Interviewer: The site on this LamG domain-containing protein mixes hydrophobic side chains with charged groups and exposed backbone. How can an antibody Fv cover the greasy parts while satisfying the polar ones?

The target sequence is: MEFWVKKDKIQWNDGLIEVLVNLTSKNKNGSIFIVKDSDNKLKFFHVLLGKGRTNVELDVSDLSSSETHHIAATWSVSKKETALYIDGGKKIAKSKIKY

The starting Fv is: VH: QVQLVQSGAEVKKPGASVKVSCKASGYNFSRSDVSWVRQAPGQGLEWMGVIKSDGSTNYAQKLQGRVTMTTDTSTSTAYMELRSLRSDDTAVYYCARDSRTALDVWGQGTTVTVSS VL: DIQMTQSPSSLSASVGDRVTITCRASEDIRYRLSWYQQKPGKAPKLLIYAAFPSHTGVPSRFSGSGSGTDFTLTISSLQPEDFATYYCQQNNKGITFGQGTKLEIK

Folding the sequences together gives this model.
Amino acid sequence: MEFWVKKDKIQWNDGLIEVLVNLTSKNKNGSIFIVKDSDNKLKFFHVLLGKGRTNVELDVSDLSSSETHHIAATWSVSKKETALYIDGGKKIAKSKIKY
Amino acid sequence: QVQLVQSGAEVKKPGASVKVSCKASGYNFSRSDVSWVRQAPGQGLEWMGVIKSDGSTNYAQKLQGRVTMTTDTSTSTAYMELRSLRSDDTAVYYCARDSRTALDVWGQGTTVTVSS
Amino acid sequence: DIQMTQSPSSLSASVGDRVTITCRASEDIRYRLSWYQQKPGKAPKLLIYAAFPSHTGVPSRFSGSGSGTDFTLTISSLQPEDFATYYCQQNNKGITFGQGTKLEIK
Repeated sequence: MEFWVKKDKIQWNDGLIEVLVNLTSKNKNGSIFIVKDSDNKLKFFHVLLGKGRTNVELDVSDLSSSETHHIAATWSVSKKETALYIDGGKKIAKSKIKY
Repeated sequence: QVQLVQSGAEVKKPGASVKVSCKASGYNFSRSDVSWVRQAPGQGLEWMGVIKSDGSTNYAQKLQGRVTMTTDTSTSTAYMELRSLRSDDTAVYYCARDSRTALDVWGQGTTVTVSS
Repeated sequence: DIQMTQSPSSLSASVGDRVTITCRASEDIRYRLSWYQQKPGKAPKLLIYAAFPSHTGVPSRFSGSGSGTDFTLTISSLQPEDFATYYCQQNNKGITFGQGTKLEIK
């Protein structure tokens, strides 16, 4: 999945929690979150009901709030990998799925 | 580093007022809201209201007309004033940084005792 | 006002047990639920926000689940330091806390 955060919509270094994306399936079996946490990291959470959850994170405290940024998040059961990309891969984090 | 430090304990008589201060440090005070929460002895948490970064307020219905919340951005300090005190206002009063998602930083609490 | 009802009001458990605490909202609050831990004489501490994400520094044994009206906090392997009272809190419309769940360690 991917989206743009337009300039001046968020302060990346203010230590405040912001929920950028929450998508929950119709049957409520799965949810995804993309959040800026109080540690000024962008975190991608993937949650399956009854199975578990996984996350990947990037430090975003240095992103300019006056610029538009591109966020991409990927999740693959077959590759057992979650990933988070900022600005076409200028920042990348990957994590192994553990459920 | 992010911290909320509250004013000291208060003892008041019924009918009086109390004003509790909450000084913030380590973050941009002007961009966050402040919620106030109280807890009577042996009881649960009770939300009192919020003062938002734009100066607007939203108070718990139970306290409408008795509570005033203000901020002073030049000192990074929030204030909660509770008027017409009663014995059942005896509680610990907390301030908390309200990120509009959660109350993620809490002050140490201020004990207010209302007794005749 | 949105009413938040926790269950149970208290429980006792042994170190190593899996503990589940539930919270029910009187109307749909989507994901707008937080969990707090409070030890005697201390301010509450944020554990979980937005139903699932863990706050920074919270041990991985704490997890949140649910959406809509029914939410749970799970401690997968209870530790001695987990003796506390736990509160849920909604912020979908104003703020309302549950009445609390007191967890006692045997």

Designer: We can compare each mutant with the reference, the best design so far. All structures and outcomes here come from computation, and none from measurement. Antibody residues are marked heavy or light, and numbering runs sequentially along each chain.

Interviewer: What happens with light Y49R + light F52V?

Designer: That mutant is expected to be a weaker binder. In the reference, light Tyr49 lies against target Ile17, Val35 and Asp37 and hydrogen-bonds to that aspartate. Light Phe52 covers target Phe33 and Val47, and its backbone bonds to target Arg53. Removing both rings may cost hydrophobic contact, but the mutant cannot be placed reliably.

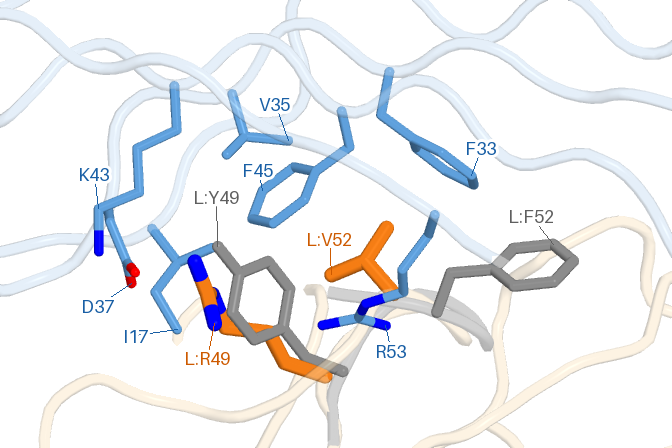
Light Y49R + light F52V, laid onto the reference pose near target Ile17, Phe33 and Asp37, with old side chains gray, new ones orange and target residues blue. Here and below, any dashes link polar atoms that lie close in one sampled model; some don't hold up in repeat predictions, and the text doesn't count them.

Interviewer: And heavy R97G + light F52L?

Designer: The pair is predicted to be damaging. Heavy Arg97 hydrogen-bonds to the backbone of target Gly15 and rests on target Leu16, using a side chain that glycine lacks. Leucine keeps light position 52 hydrophobic but changes its shape. Without a dependable model of the complex, neither substitution can be singled out.

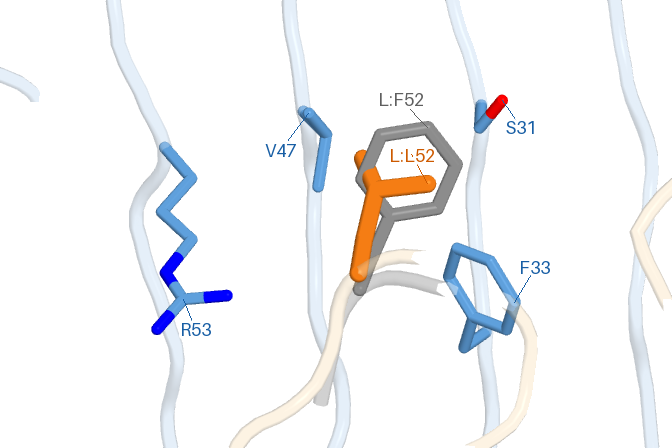
Light F52L beside target Phe33, Val47 and Arg53.

Interviewer: What about light S54L alone?

Designer: It is predicted to be tolerated, with essentially no change. Serine and leucine both only graze target Asp37 and Arg53, so the extra bulk seems to find little to bury. Light Ala50 gains contact with target Phe33, but the starting design remains the reference.

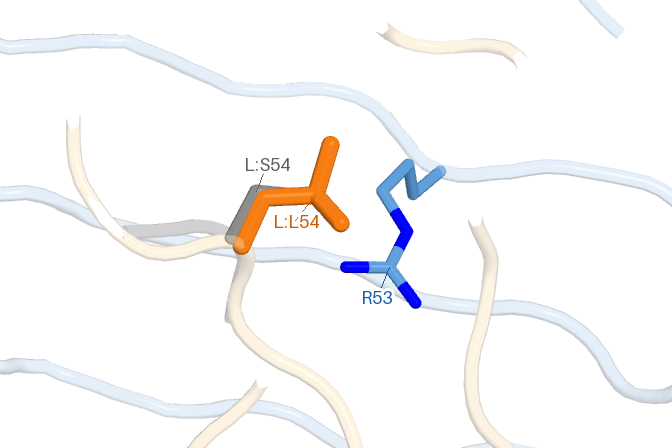
Light S54L beside target Arg53.

Interviewer: How does heavy L103M + light F52N fare?

Designer: It is expected to be a stronger binder and becomes the reference. Neither residue at heavy position 103 touches the target consistently. Light Asn52 keeps the contact with target Phe33 and the backbone bond to target Arg53, but gives up target Val47. Elsewhere, the backbone of light Thr56 gains a hydrogen bond to target Asp37, while light Tyr31 leaves target Phe33. That new bond may help, though the credit cannot be divided between the substitutions.

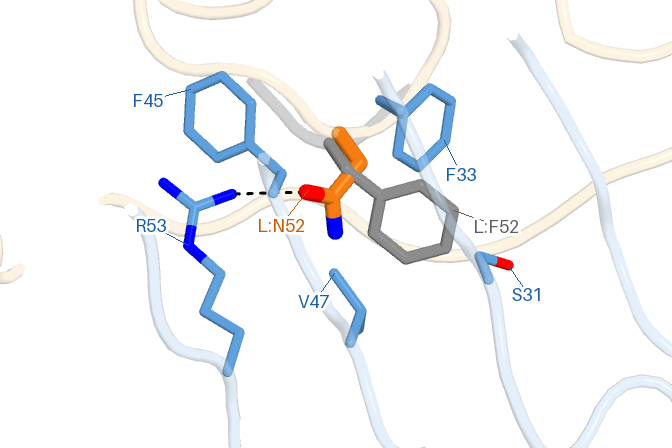
Light F52N near target Phe33, Val47 and Arg53.

Interviewer: What does heavy S99Q do?

Designer: This substitution is predicted to be damaging. Heavy Ser99 sits against target Leu16 and Ile17. Glutamine retains both contacts and adds hydrogen bonds to the backbone of target Gly15 and Ile17. However, heavy Ser32 loses target Leu16, and light His55 and Thr56 lose bonds to target Ser38 and Asp37, respectively. Accommodating the longer side chain apparently costs more than its bonds return.

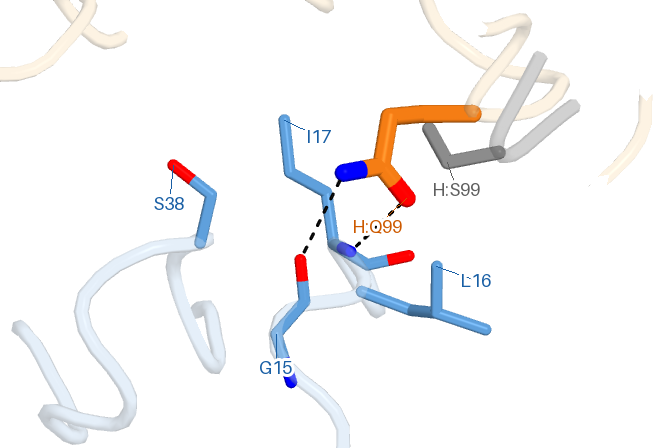
Heavy S99Q beside target Gly15, Leu16 and Ile17.

Interviewer: And heavy R97Y + light Y31F?

Designer: A far weaker binder is expected. The mutant removes both the arginine that bonds to target Gly15 and the hydroxyl of light Tyr31, a residue lying against target Val19 and Asn22. Either polar group could matter, but no trustworthy arrangement emerges to show which.

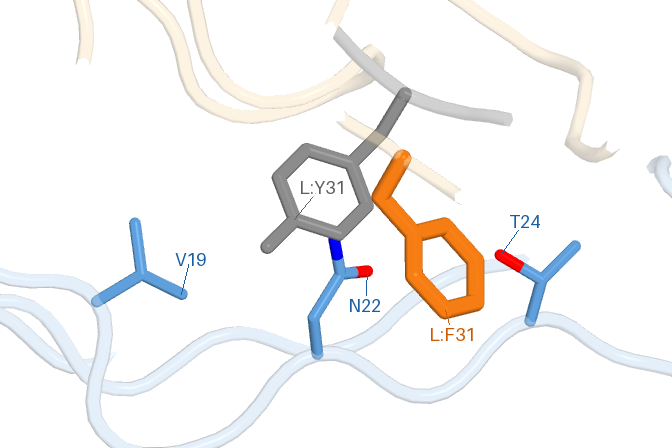
Light Y31F near target Val19, Asn22 and Thr24.

Interviewer: What about heavy R97L + light H55Q?

Designer: These are predicted to be severely damaging together. Leucine's side chain cannot donate arginine's hydrogen bond to target Gly15, and glutamine may not reproduce the bond from light His55 to target Ser38. That is inference from the reference, since the mutant's placement is uncertain.

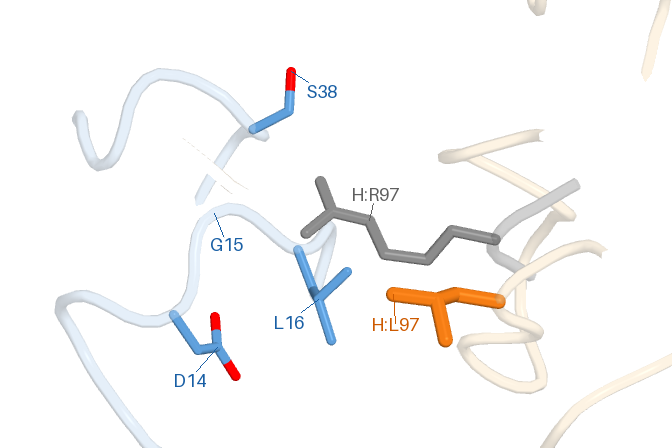
Heavy R97L near target Asp14, Gly15 and Leu16.

Interviewer: How about heavy R31M + light Y31F?

Designer: This mutant is expected to be a much weaker binder. Heavy Arg31 contacts target Gln11 and forms a salt bridge with target Asp14, which neutral methionine cannot do. Light Tyr31 again loses its hydroxyl. The complex is not reliably modelled, so either loss could be responsible.

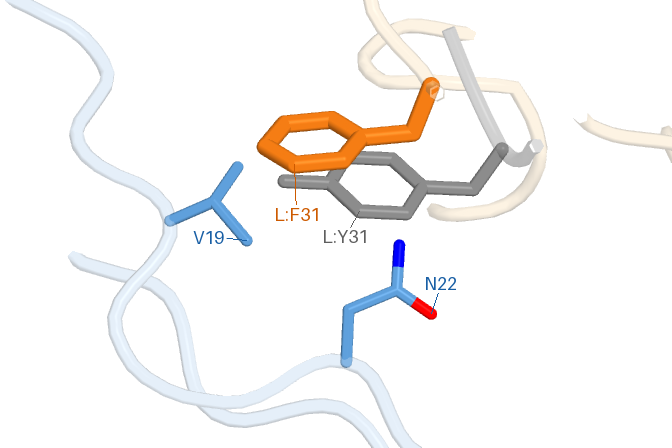
Light Y31F beside target Val19 and Asn22.

Interviewer: What comes of light A50N + light S54T?

Designer: The combination is predicted to be very damaging. Light Ala50 just brushes target Val19 and Phe33, while light Ser54 hydrogen-bonds to target Arg53 in this reference. A larger, polar asparagine may fit poorly beside those hydrophobic residues, and threonine may disturb the bond, but the new contacts are too uncertain to read.

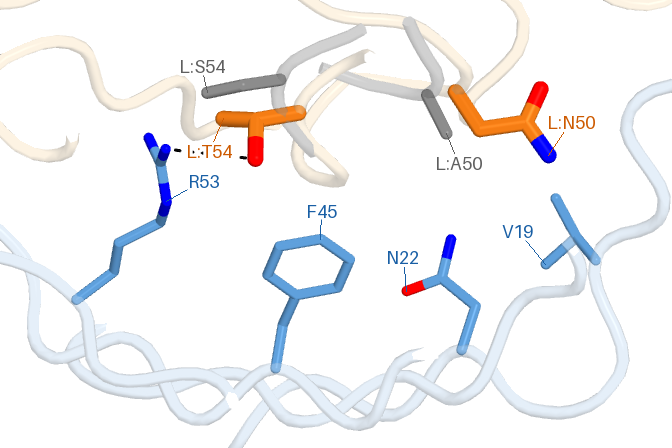
Light A50N + light S54T near target Val19, Asn22, Phe45 and Arg53.

Interviewer: And heavy T101V + light S54T?

Designer: This pair is predicted to be advantageous, and both substitutions enter the reference. Heavy Thr101 contacts target Ile17; valine, with a methyl replacing the hydroxyl, reaches target Val19 as well. Light Thr54 loses serine's bond to target Arg53 and only skims the surface, while light Thr56 settles against target Asp37. Better hydrophobic coverage is a plausible cause, though neither substitution is isolated. Since light S54T appears here too, light A50N looks the likelier problem in the previous mutant.

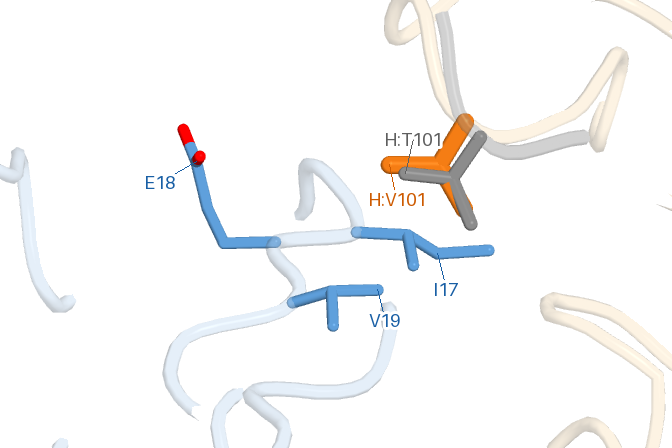
Heavy T101V beside target Ile17, Glu18 and Val19.

Interviewer: What happens with heavy R31T + light P53V?

Designer: Expect a far weaker binder. Light Pro53 nestles against target Phe33, Val35 and Phe45, whereas valine keeps only Phe45. Heavy Thr31 loses arginine's contact with target Gln11 and scarcely reaches target Lys9. The antibody also moves, pulling heavy Ser32 and Ser99 off target Leu16 and breaking the bond from heavy Arg97 to target Gly15. Proline's rigid ring may help seat its loop, though either substitution could drive the movement.

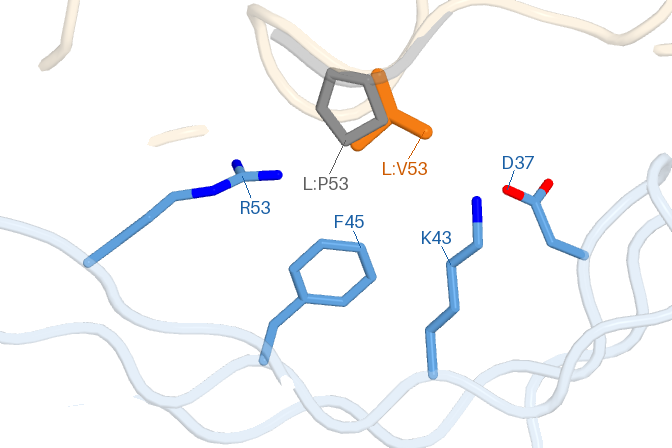
Light P53V near target Asp37, Lys43 and Phe45, with the old binder laid onto the new pose.

Interviewer: How does heavy S99G + light A50S compare?

Designer: It is expected to be a weaker binder. Heavy Gly99 loses target Leu16 and retains only a glancing contact with target Ile17. Light Ser50, like alanine, sits at the fringe of target Val19 and Phe33, now also brushing Asn22. Light Tyr49 gains target Val19 as light Tyr31 loses it, and light Thr56 loosens against target Asp37. Thinner packing overall may explain the result.

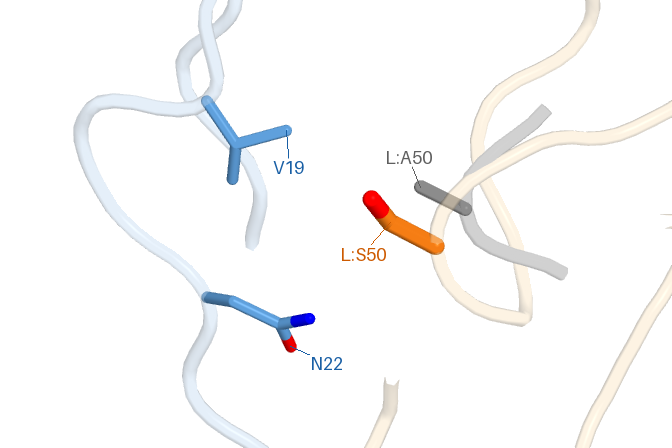
Light A50S beside target Val19 and Asn22.

Interviewer: What does heavy S99Q do in the current reference?

Designer: Here it is predicted to be highly damaging. Glutamine again bonds to the backbone of target Gly15 and Ile17, and heavy Arg31 regains a salt bridge with target Asp14. But heavy Ser32 and Arg97 lose target Leu16, and heavy Val101 loses target Val19. The polar gains seem unable to repay that lost packing.

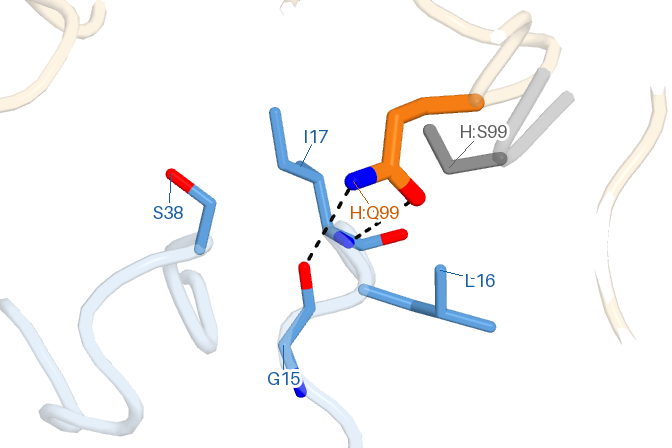
Heavy S99Q near target Gly15, Leu16, Ile17 and Ser38.

Interviewer: And heavy S99T?

Designer: A much weaker binder is expected. Threonine keeps serine's contacts with target Leu16 and Ile17, so the local contacts do not explain it. Farther away, light Asn52 loses its backbone bond to target Arg53, and light Thr56 loses both its bond and its packing with target Asp37. Perhaps the added methyl alters how the whole Fv sits.

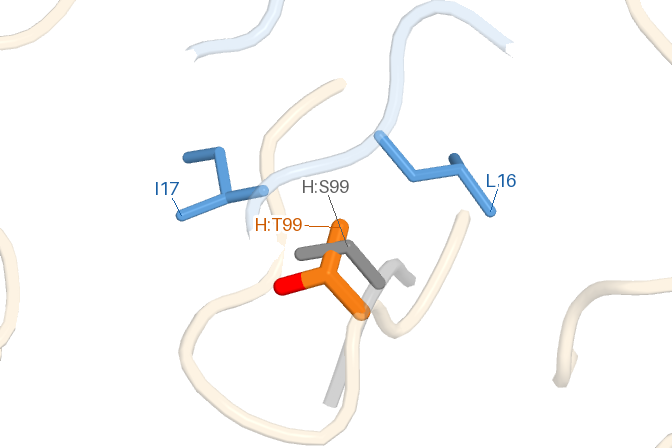
Heavy S99T beside target Leu16 and Ile17.

Interviewer: What about light N52V?

Designer: It is predicted to be advantageous and joins the reference. Valine stays against target Phe33. The backbone bond to target Arg53 disappears at this position, but light Gly64 makes one instead, and light Tyr31 and Ala50 both close onto target Phe33. A compact hydrophobic residue may let its neighbours gather around that ring. This casts suspicion on light Y49R in the first mutant, although the background differs.

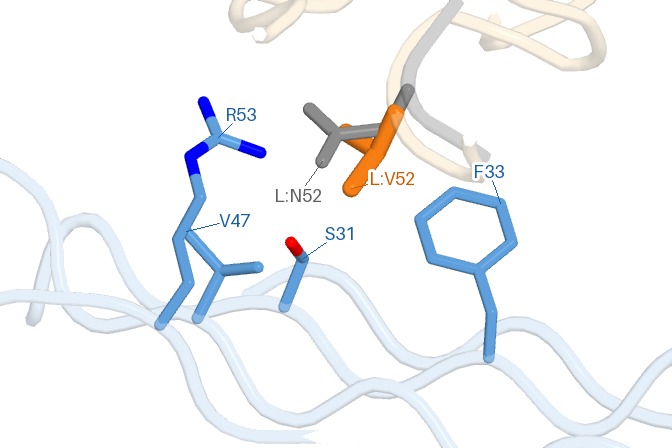
Light N52V near target Phe33, Val47 and Arg53.

Interviewer: With that valine present, how does heavy S99Q fare?

Designer: The mutant is expected to be a far weaker binder. Heavy Ser99 here contacts target Ile17; glutamine adds target Leu16 and the same backbone bonds as before. Once more, heavy Ser32 and Arg97 come off target Leu16, and heavy Val101 off target Val19, suggesting that glutamine crowds out its neighbours.

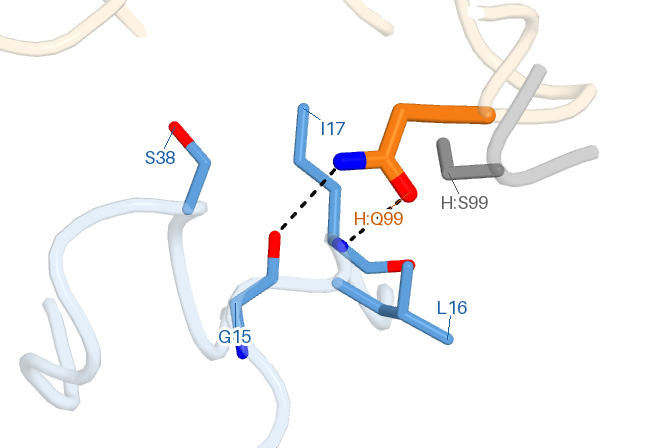
Heavy S99Q alongside target Gly15, Leu16 and Ile17.

Interviewer: Which design is best overall?

Designer: The one carrying heavy T101V + heavy L103M + light F52V + light S54T, which is expected to be a far stronger binder than the start.

Its sequence is: VH: QVQLVQSGAEVKKPGASVKVSCKASGYNFSRSDVSWVRQAPGQGLEWMGVIKSDGSTNYAQKLQGRVTMTTDTSTSTAYMELRSLRSDDTAVYYCARDSRVAMDVWGQGTTVTVSS VL: DIQMTQSPSSLSASVGDRVTITCRASEDIRYRLSWYQQKPGKAPKLLIYAAVPTHTGVPSRFSGSGSGTDFTLTISSLQPEDFATYYCQQNNKGITFGQGTKLEIK

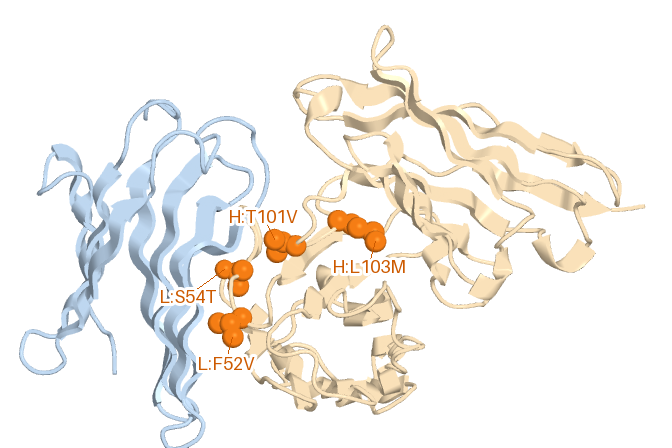
The whole final complex, with the target pale blue, the binder pale orange and side chains that differ from the start as orange spheres.

Interviewer: What does this target want from a binder?

Designer: The predictions favor close hydrophobic coverage bordered by hydrogen bonds. On the heavy chain, that means Arg97 donating a bond to the backbone of target Gly15, small serines at 32 and 99 beside target Leu16 and Ile17, and nonpolar Val101 across target Ile17 and Val19.

On the light chain, they favor aromatic Tyr31 and compact Ala50, Val52 and Pro53 around target Phe33. Light Tyr49 provides both a ring for target Ile17 and Val35 and a hydrogen bond to target Asp37, while polar light His55 and Thr56 engage the target loop from Asp37 to Asp39.

They most clearly disfavor enlarging heavy Ser99. Replacing heavy Arg31 or Arg97, or light Tyr31, Tyr49, Ala50, Pro53 or His55, also looks risky, though that evidence comes only from paired substitutions. At this site, the predictions favor preserving the neighbours' contacts over adding hydrogen bonds at their expense.